# Designing a nanobody against a Bordetella DUF3168 domain-containing protein

Target: MNQWEVQVAIYQRLTTDAPVVSLVGTRVYDDVPQNTVFPYIVIGEASAVEWSQDCGLGADTDVVIHVWDRPSQAGGPQGRKRTKQILQAVYESLHRYNLPIDDTYCVDLQATFQETFLDPDGITRHGVIRFRLLTTYS

Starting nanobody, numbered sequentially along the chain: QVQLVESGGGLVQAGGSLRLSCVVSGSISDNTAMGWYRQAPGKQRELVAAINNDGSTAYVDSVKGRFTISKDNAKKTVYLQMNSLKPEDTADYFCNLVEFGSRNSDVWGQGTQVTVSS

This is the structural model for those sequences.
């Protein structure tokens, strides 16, 4: 399993899904640019464990997606409302979606965890959503 | 270094149409998304439409059914066809490119002005 291809597939899905794009635009990153405008999404590291089944091998991949917002700088509703809206849009975009990945079959994609935080600076909102992706090699 | 140049803006009466073009110069990877944003005076820049490398598109509700984003890979150009224009569409329109996995992932053009008169 190429973990990079998983992150790219998630990127491609999120950047063309209208509910997500309407909230963050094109701002879906791997490596966050300096002076980034809020809000934005970061596709975090993927970690994979090989698994086997009757017909062959596959991967059980965990992927973390981060949402960052700072209403004091970017405008929008105070509190965590927009952070939660973005998390919900990401959830709906990916949960149980048949994610197209070269040379693999997406068996399942599930959200396993989500949470929102206010960073220690008191102004930055951070959302986290985790997905479990089961794939088999072709 | 990737650069974006917009063109096609101008003055048009309400109900009219314009086609914006964004020419991409430089090398880009397959992991890109492009979009059109607009900014009215005194307001924040807002998304209008996005298109990814496979040609899939997304639109904000205020333009859905009226605007169409498209691309021509041979010309390295992204278009925004704007139909049924309203005075509320008056803004500077900016082309944007984000390249996933790049340190300099966020590229903007200089913009082209669209003015819709009633």
């Amino acid at each position: 399993m190429n973990q990079w291809e998983v992150q790219v597939a998630i990127y491609q899905r999120l950047t063309t899904d209208a509910p997500v794009v309407s909230l963050v635009g094109t701002r879906v990153y791997d490596d966050v640019p300096q002076n980034t405008v809020f809000p934005y999404i970061v596709i975090g590291e993927a970690s994979a464990v090989e698994w086997s089944q009757d017909c062959g091998l596959g991967a059980d991949t965990d992927v973390v997606i981060h949402v960052w917002d700072r209403p004091s700088q970017a405008g929008g509703p105070q509190g965590r409302k927009r952070t939660k809206q973005i998390l919900q849009a990401v959830y709906e975009s990916l949960h149980r979606y048949n994610l197209p990945i070269d040379d693999t079959y997406c068996v399942d994609l599930q959200a396993t965890f989500q949470e929102t935080f206010l960073d220690p600076d008191g102004i930055t909102r951070h959302g986290v959503i985790r997905f479990r992706l089961l794939t088999t090699y072709s | 270094q990737v650069q974006l140049v917009e063109s096609g803006g101008g003055l048009v009466q309400a109900g009219g149409s314009l086609r914006l073009s964004c020419v991409v110069s430089g090398s880009i990877s397959d992991n890109t998304a492009m979009g059109w944003y607009r900014q009215a005076p005194g307001k924040q820049r807002e998304l209008v439409a996005a298109i990814n490398n496979d040609g899939s598109t997304a639109y904000v509700d205020s333009v859905k059914g009226r605007f169409t984003i498209s691309k021509d890979n041979a010309k390295k150009t992204v278009y925004l066809q704007m139909n049924s224009l309203k005075p509320e569409d008056t803004a500077d329109y900016f082309c944007n490119l984000v390249e996933f996995g790049s340190r300099n992932s966020d590229v903007w053009g200089q913009g082209t002005q669209v003015t819709v008169s009633s």

All structures and binding outcomes here are computed predictions, not measurements.

## Trial 1: N31Q/G101L

The binder's N31, in CDR1, packs on target V8, while G101, in CDR3, grazes W4 and D30. The N31Q/G101L change sharply decreases predicted affinity. The model cannot place the variant with confidence, so no contacts explain the loss. The starting design stays.

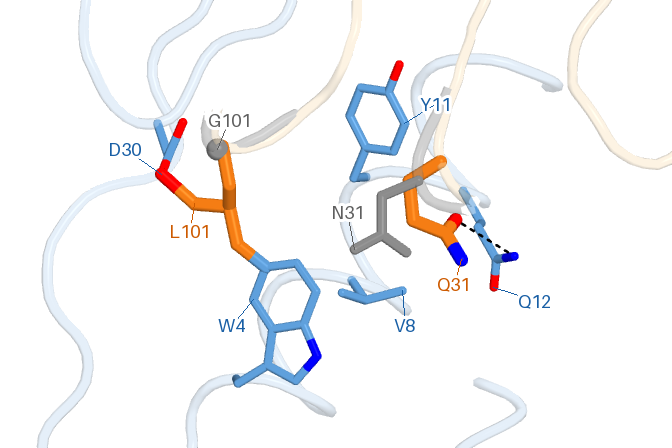
N31Q/G101L near target W4, V8, Y11, Q12 and D30, with old side chains gray, new ones orange and target residues blue. The close-ups each come from a single predicted structure, whose polar contacts are dashed; the text counts only contacts that most of the models share.

## Trial 2: D30P/A58Y

The binder's D30 (CDR1) brushes target Q12, and A58 (CDR2) rests on T16, A18 and V21. By the model's reckoning, D30P/A58Y binds about as well as the starting design, which is kept. P30 makes no lasting contact, and Y58 trades T16 for S22. Elsewhere, hydrogen bonds form to target R27 and D30 while one to Q12 disappears, so gains and losses may cancel.

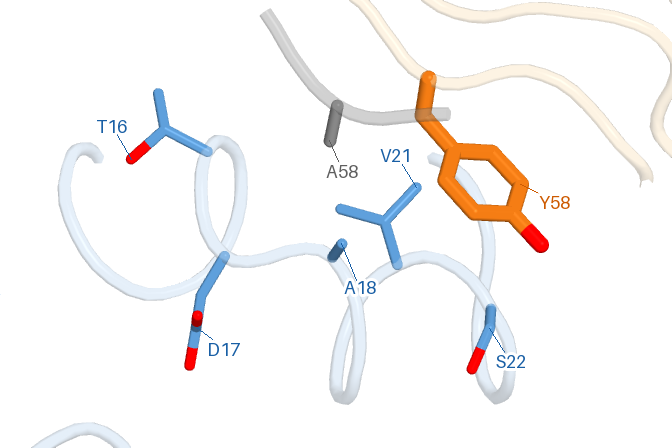
A58Y with target T16, D17, A18, V21 and S22.

## Trial 3: N31T/S56F

The binder's N31 sits against target V8, and S56, in CDR2, against T16. The model reports improved binding for N31T/S56F, making it the best design so far. T31 packs on target Y11 and forms a backbone hydrogen bond to it, while the F56 ring spreads over T16, D17, A18 and V21. Either the new bond or the broader packing could be responsible.

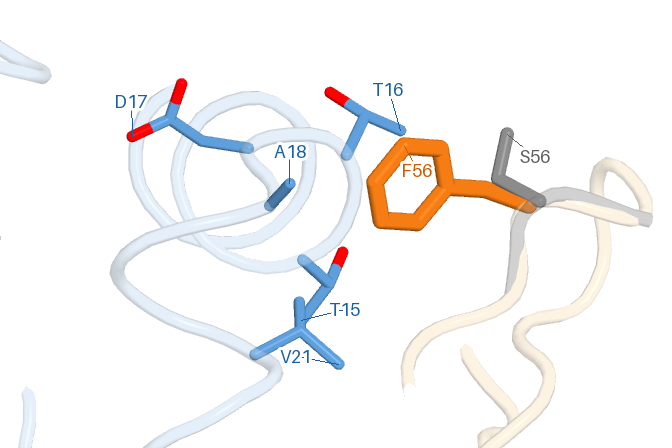
S56F with target T15, T16, D17, A18 and V21, the old binder laid onto the new pose.

## Trial 4: A33F/A50L/N52Y/S105M

The binder's A33 (CDR1) packs on target T26. In CDR2, A50 packs on G25 and N52 hydrogen-bonds to the T15 backbone, while S105 (CDR3) has no regular partner. Against the target, this variant is predicted to perform far worse and is dropped. No reliable pose emerges, though larger side chains at 33, 50 and 52 may crowd a close-fitting surface.

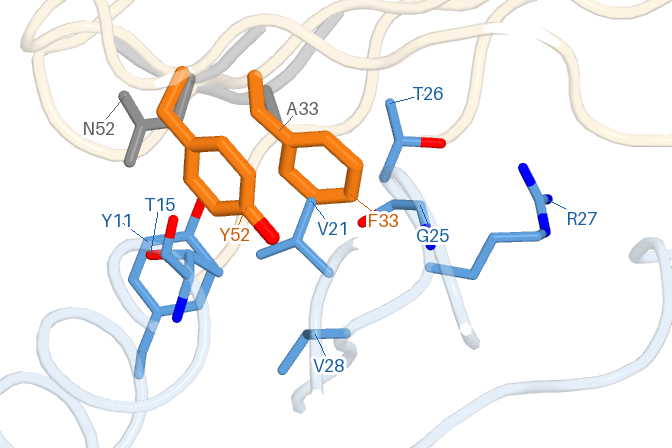
N52Y and A33F laid onto the earlier design's pose, near target Y11, T15, V21, G25 and T26.

## Trial 5: F56G/V98N

The binder's F56 covers target T16, D17, A18 and V21, and V98, in CDR3, packs on T26 and Y29. Predicted binding goes down with F56G/V98N, so neither mutation is kept. G56 only skims T16. N98 still packs on Y29 and hydrogen-bonds to Y11 and the backbone of T26 and V28, but binder T31 loses Y11. Burying a polar amide may cost more than those bonds repay, although the lost ring could also matter.

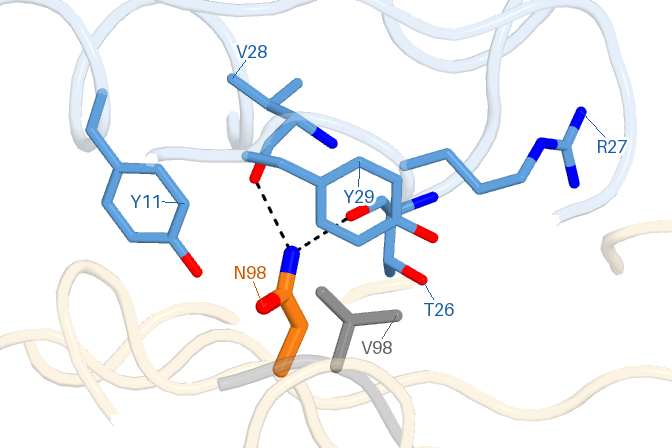
V98N with target Y11, T26, R27, V28 and Y29.

## Trial 6: T32Y/D54L

The binder's T32 (CDR1) lightly touches target Y11, and D54 (CDR2) lightly touches T16. With T32Y/D54L, the modelled hold on the target tightens, and both mutations are carried forward. Y32 remains marginal, but L54 packs on Q12, perhaps because leucine suits the glutamine's carbon stem better than a charged aspartate does. Binder A33 also takes over from T31 in bonding to Y11, so neither mutation can claim sole credit.

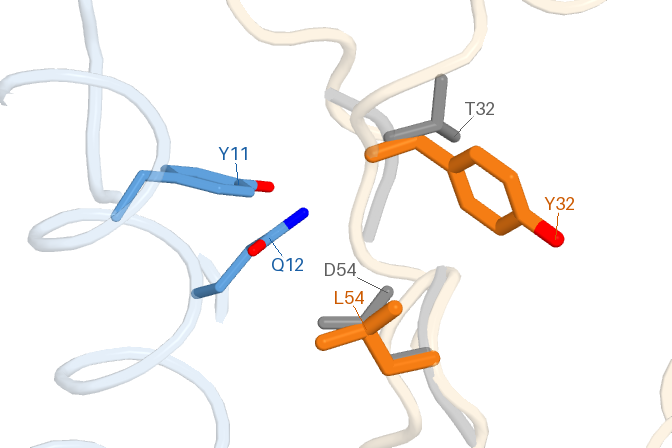
D54L and T32Y with target Y11 and Q12, the old binder laid onto the new pose.

## Trial 7: A33Q/N96L

The binder's A33 makes a backbone hydrogen bond to target Y11, and N96, in CDR3, hydrogen-bonds to T26. The A33Q/N96L change decreases computed affinity and is discarded. Q33 keeps its bond and packs on T15 and T26, while L96 can only pack on T26. Losing a polar partner for that threonine is a plausible cost, as are lost contacts with Q12, A18 and V21.

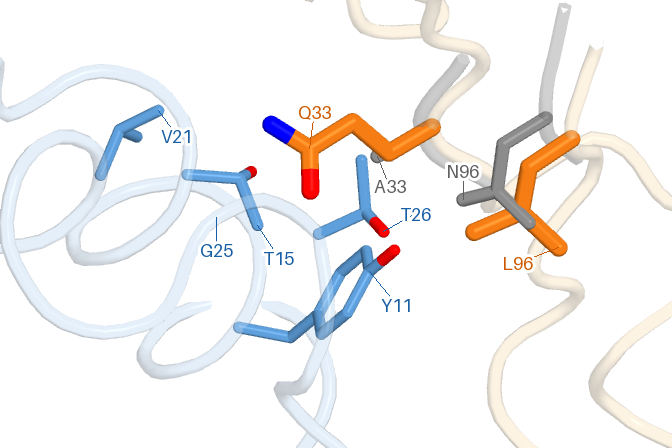
A33Q and N96L with target Y11, T15, V21, G25 and T26.

## Trial 8: Y32L/F100H

The binder's Y32 grazes target Y11. F100, in CDR3, nestles among helix residues W4, Q7, V8 and Y11, loop residues Y29 and D30, and strand residue I43. The model makes Y32L/F100H a far weaker binder than the best design so far, which stands. The nanobody adopts a different pose, with neither new residue in steady contact. The smaller, more polar histidine probably fails to anchor it in that largely hydrophobic pocket.

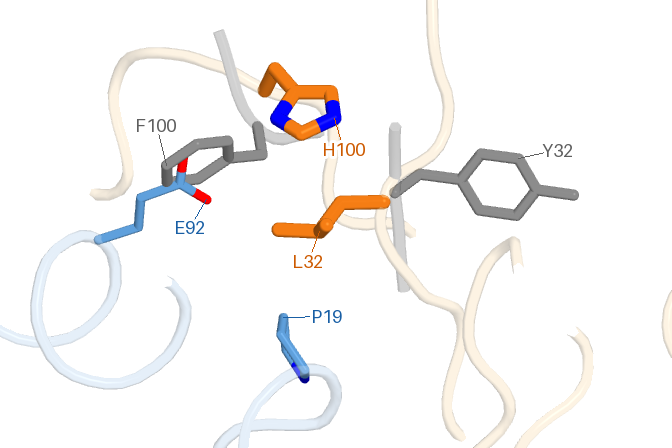
F100H and Y32L with target P19 and E92, the old binder laid onto the new pose.

## Trial 9: M34Y/V98Y

The binder's M34 (CDR1) just reaches target T26, and V98 packs on T26 and Y29. The model reports badly impaired binding for M34Y/V98Y, and it is set aside. Y34 has no steady target contact. Y98 keeps Y29 and bonds to the D30 backbone but leaves T26, while binder N104 and D106 lose packing on D31 and Y29. The bulkier rings may disturb how CDR3 meets this target loop.

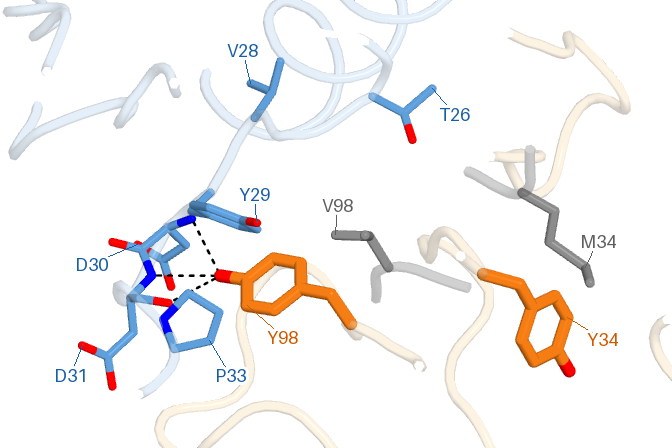
V98Y and M34Y with target T26, V28, Y29, D30, D31 and P33.

## Trial 10: F100M/G101M

The binder's F100 fills the pocket between target W4, Y11, Y29 and I43, with G101 brushing W4 and D30. F100M/G101M is predicted to perform far worse and goes no further. M100 gains a backbone bond with D30 but loses Y29 and I43, and M101 packs on W4 and D30. Flexible methionine may fill the pocket less well than a flat ring, or position 101 may need glycine's backbone freedom.

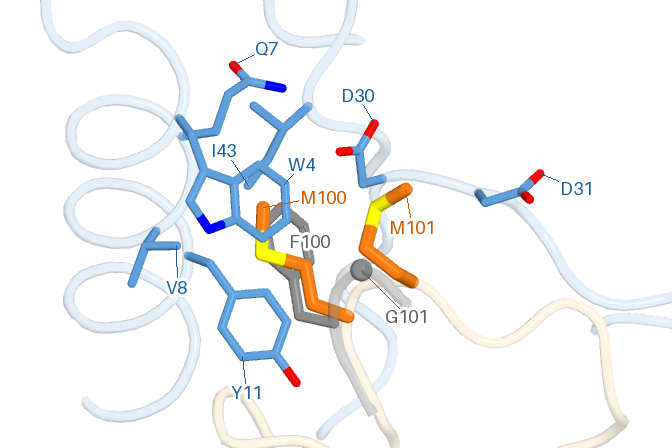
F100M and G101M with target W4, Q7, V8, Y11, D30, D31 and I43.

## Trial 11: A50Y/L54N/F56S/N104W

The binder's A50 skims target V21 and T26, L54 packs on Q12, and F56 on T16. N104, in CDR3, packs on and hydrogen-bonds with D30 and D31. Predicted binding drops steeply with these mutations, and none is kept. Without a trustworthy pose the cause is unclear, though tryptophan seems a poor substitute for a small amide beside acidic residues.

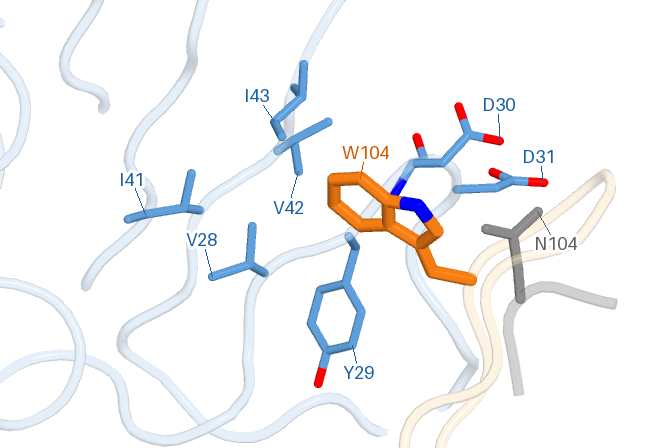
N104W laid onto the earlier design's pose, near target Y29, D30, D31 and I43.

## Trial 12: L54F/F100W

The binder's L54 lies on target Q12, and F100 occupies its pocket beside W4, Y11 and Y29. With L54F/F100W, the modelled hold loosens greatly, so the best design so far is unchanged. F54 still packs on Q12, and W100 keeps all of phenylalanine's partners while adding a bond to the Y29 backbone. The contacts do not explain the drop, although tryptophan may be too large to sit comfortably.

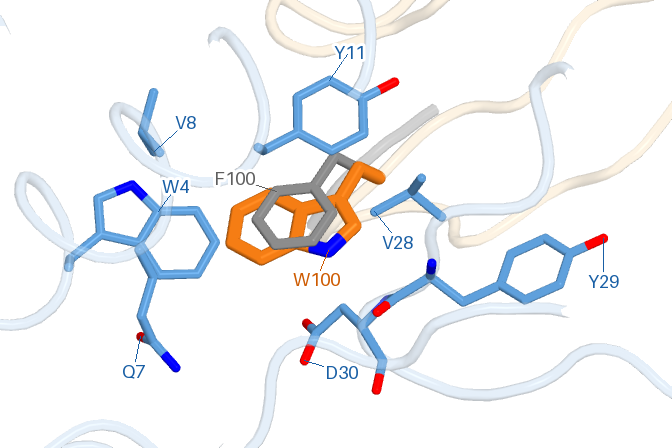
F100W with target W4, Q7, V8, Y11, V28, Y29 and D30.

## Trial 13: I28V/N53S/F56G/A58S

The binder's I28 (CDR1) has no steady target contact. In CDR2, N53 grazes target Y11 and Q12, F56 packs on T16, and A58 on A18 and V21. Together the mutations increase predicted affinity, and all are carried forward.

V28 stays out of contact, G56 only brushes T16, and S58 keeps alanine's partners. S53 and N52 now hydrogen-bond to Q12, and binder T57 makes a backbone bond to T16. Smaller side chains may let CDR2 settle against the helix. F56G also appeared in trial 5, so glycine is evidently tolerated here, and that earlier loss may owe more to V98N.

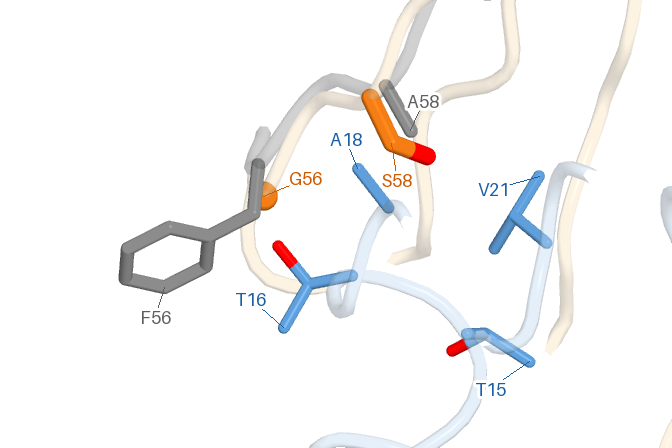
A58S and F56G with target T15, T16, A18 and V21.

## Trial 14: S53Y/D106S

The binder's S53 hydrogen-bonds to target Q12, while D106, in CDR3, bonds to Y29 and packs on Y29 and P33. By the model's reckoning, S53Y/D106S is a far weaker binder, and it is not adopted. Y53 packs on Y11 and Q12 without the bond, and S106 retains only P33. Binder N52, T57 and N104 also lose hydrogen bonds, suggesting that extra packing cannot replace this polar network.

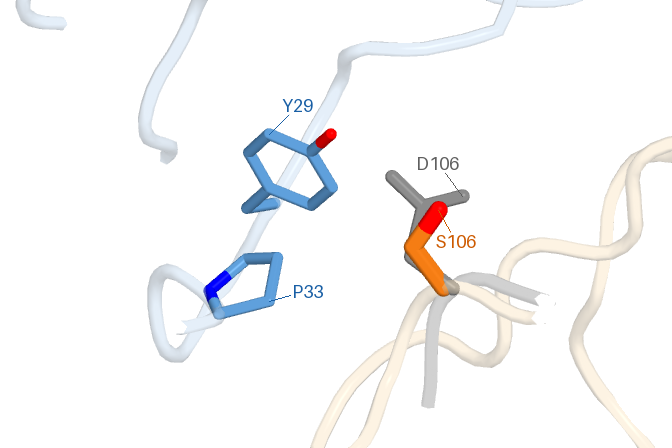
D106S with target Y29 and P33.

## Trial 15: G56T/N104D

The binder's G56 brushes target T16, and N104 hydrogen-bonds to D30 and packs on D30 and D31. The model reports impaired binding for G56T/N104D, and the pair is dropped. T56 packs on T16, but neighboring T57 loses its backbone bond there. D104 has no lasting contact, probably because the target's D30 and D31 repel its negative charge.

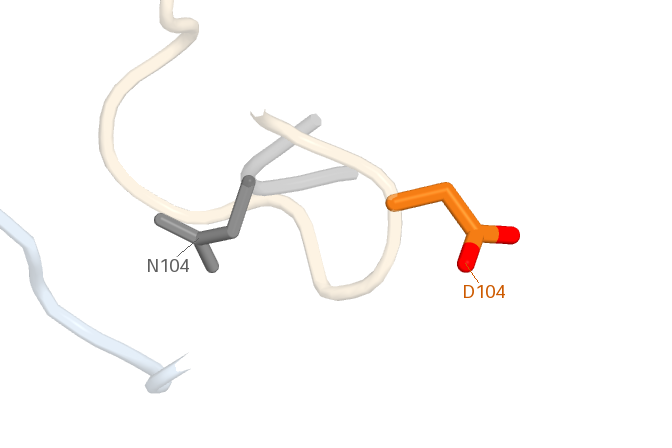
N104D, with the old binder laid onto the new pose and no target residue close enough to draw.

## What this target wants from a binder

The best design overall comes from trial 13. It carries I28V/N31T/T32Y/N53S/D54L/S56G/A58S relative to the start and is predicted to bind far better, with a confidently modelled interface.

Final sequence: QVQLVESGGGLVQAGGSLRLSCVVSGSVSDTYAMGWYRQAPGKQRELVAAINSLGGTSYVDSVKGRFTISKDNAKKTVYLQMNSLKPEDTADYFCNLVEFGSRNSDVWGQGTQVTVSS

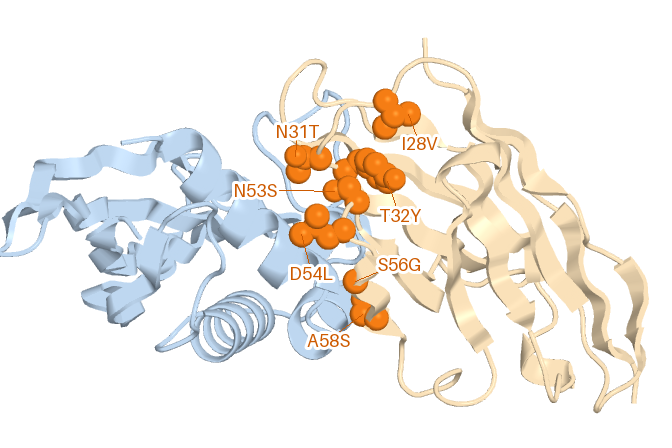
The final complex, with the target pale blue, the binder pale orange and side chains that differ from the start as orange spheres.

Mutations always came in groups, so preferences at single positions are inferences. In CDR3, the predictions favor phenylalanine at 100 for the pocket around target W4, Y11, Y29 and I43, with glycine at 101 and compact, nonpolar valine at 98. The target's T26 to P33 loop suits polar partners: binder N96 and framework Y37 for T26, neutral N104 for D30, and D106 for Y29. Framework L47 adds packing on V21 and G25, and Q44 bonds to the A74 backbone.

Along the target's helical surface, the predictions favor T31 and a small A33 against Y11, hydrogen-bonding N52 and S53 at Q12, and leucine at 54. Positions 56 and 58 are more tolerant, though the best design has small residues at both and a backbone bond from T57 to T16.

The predictions argue against replacing F100, even with another ring, and against bulk at 33, 50, 53, 98 or 101. They also disfavor a negative charge at 104 and giving up the hydrogen bonds at 96 and 106.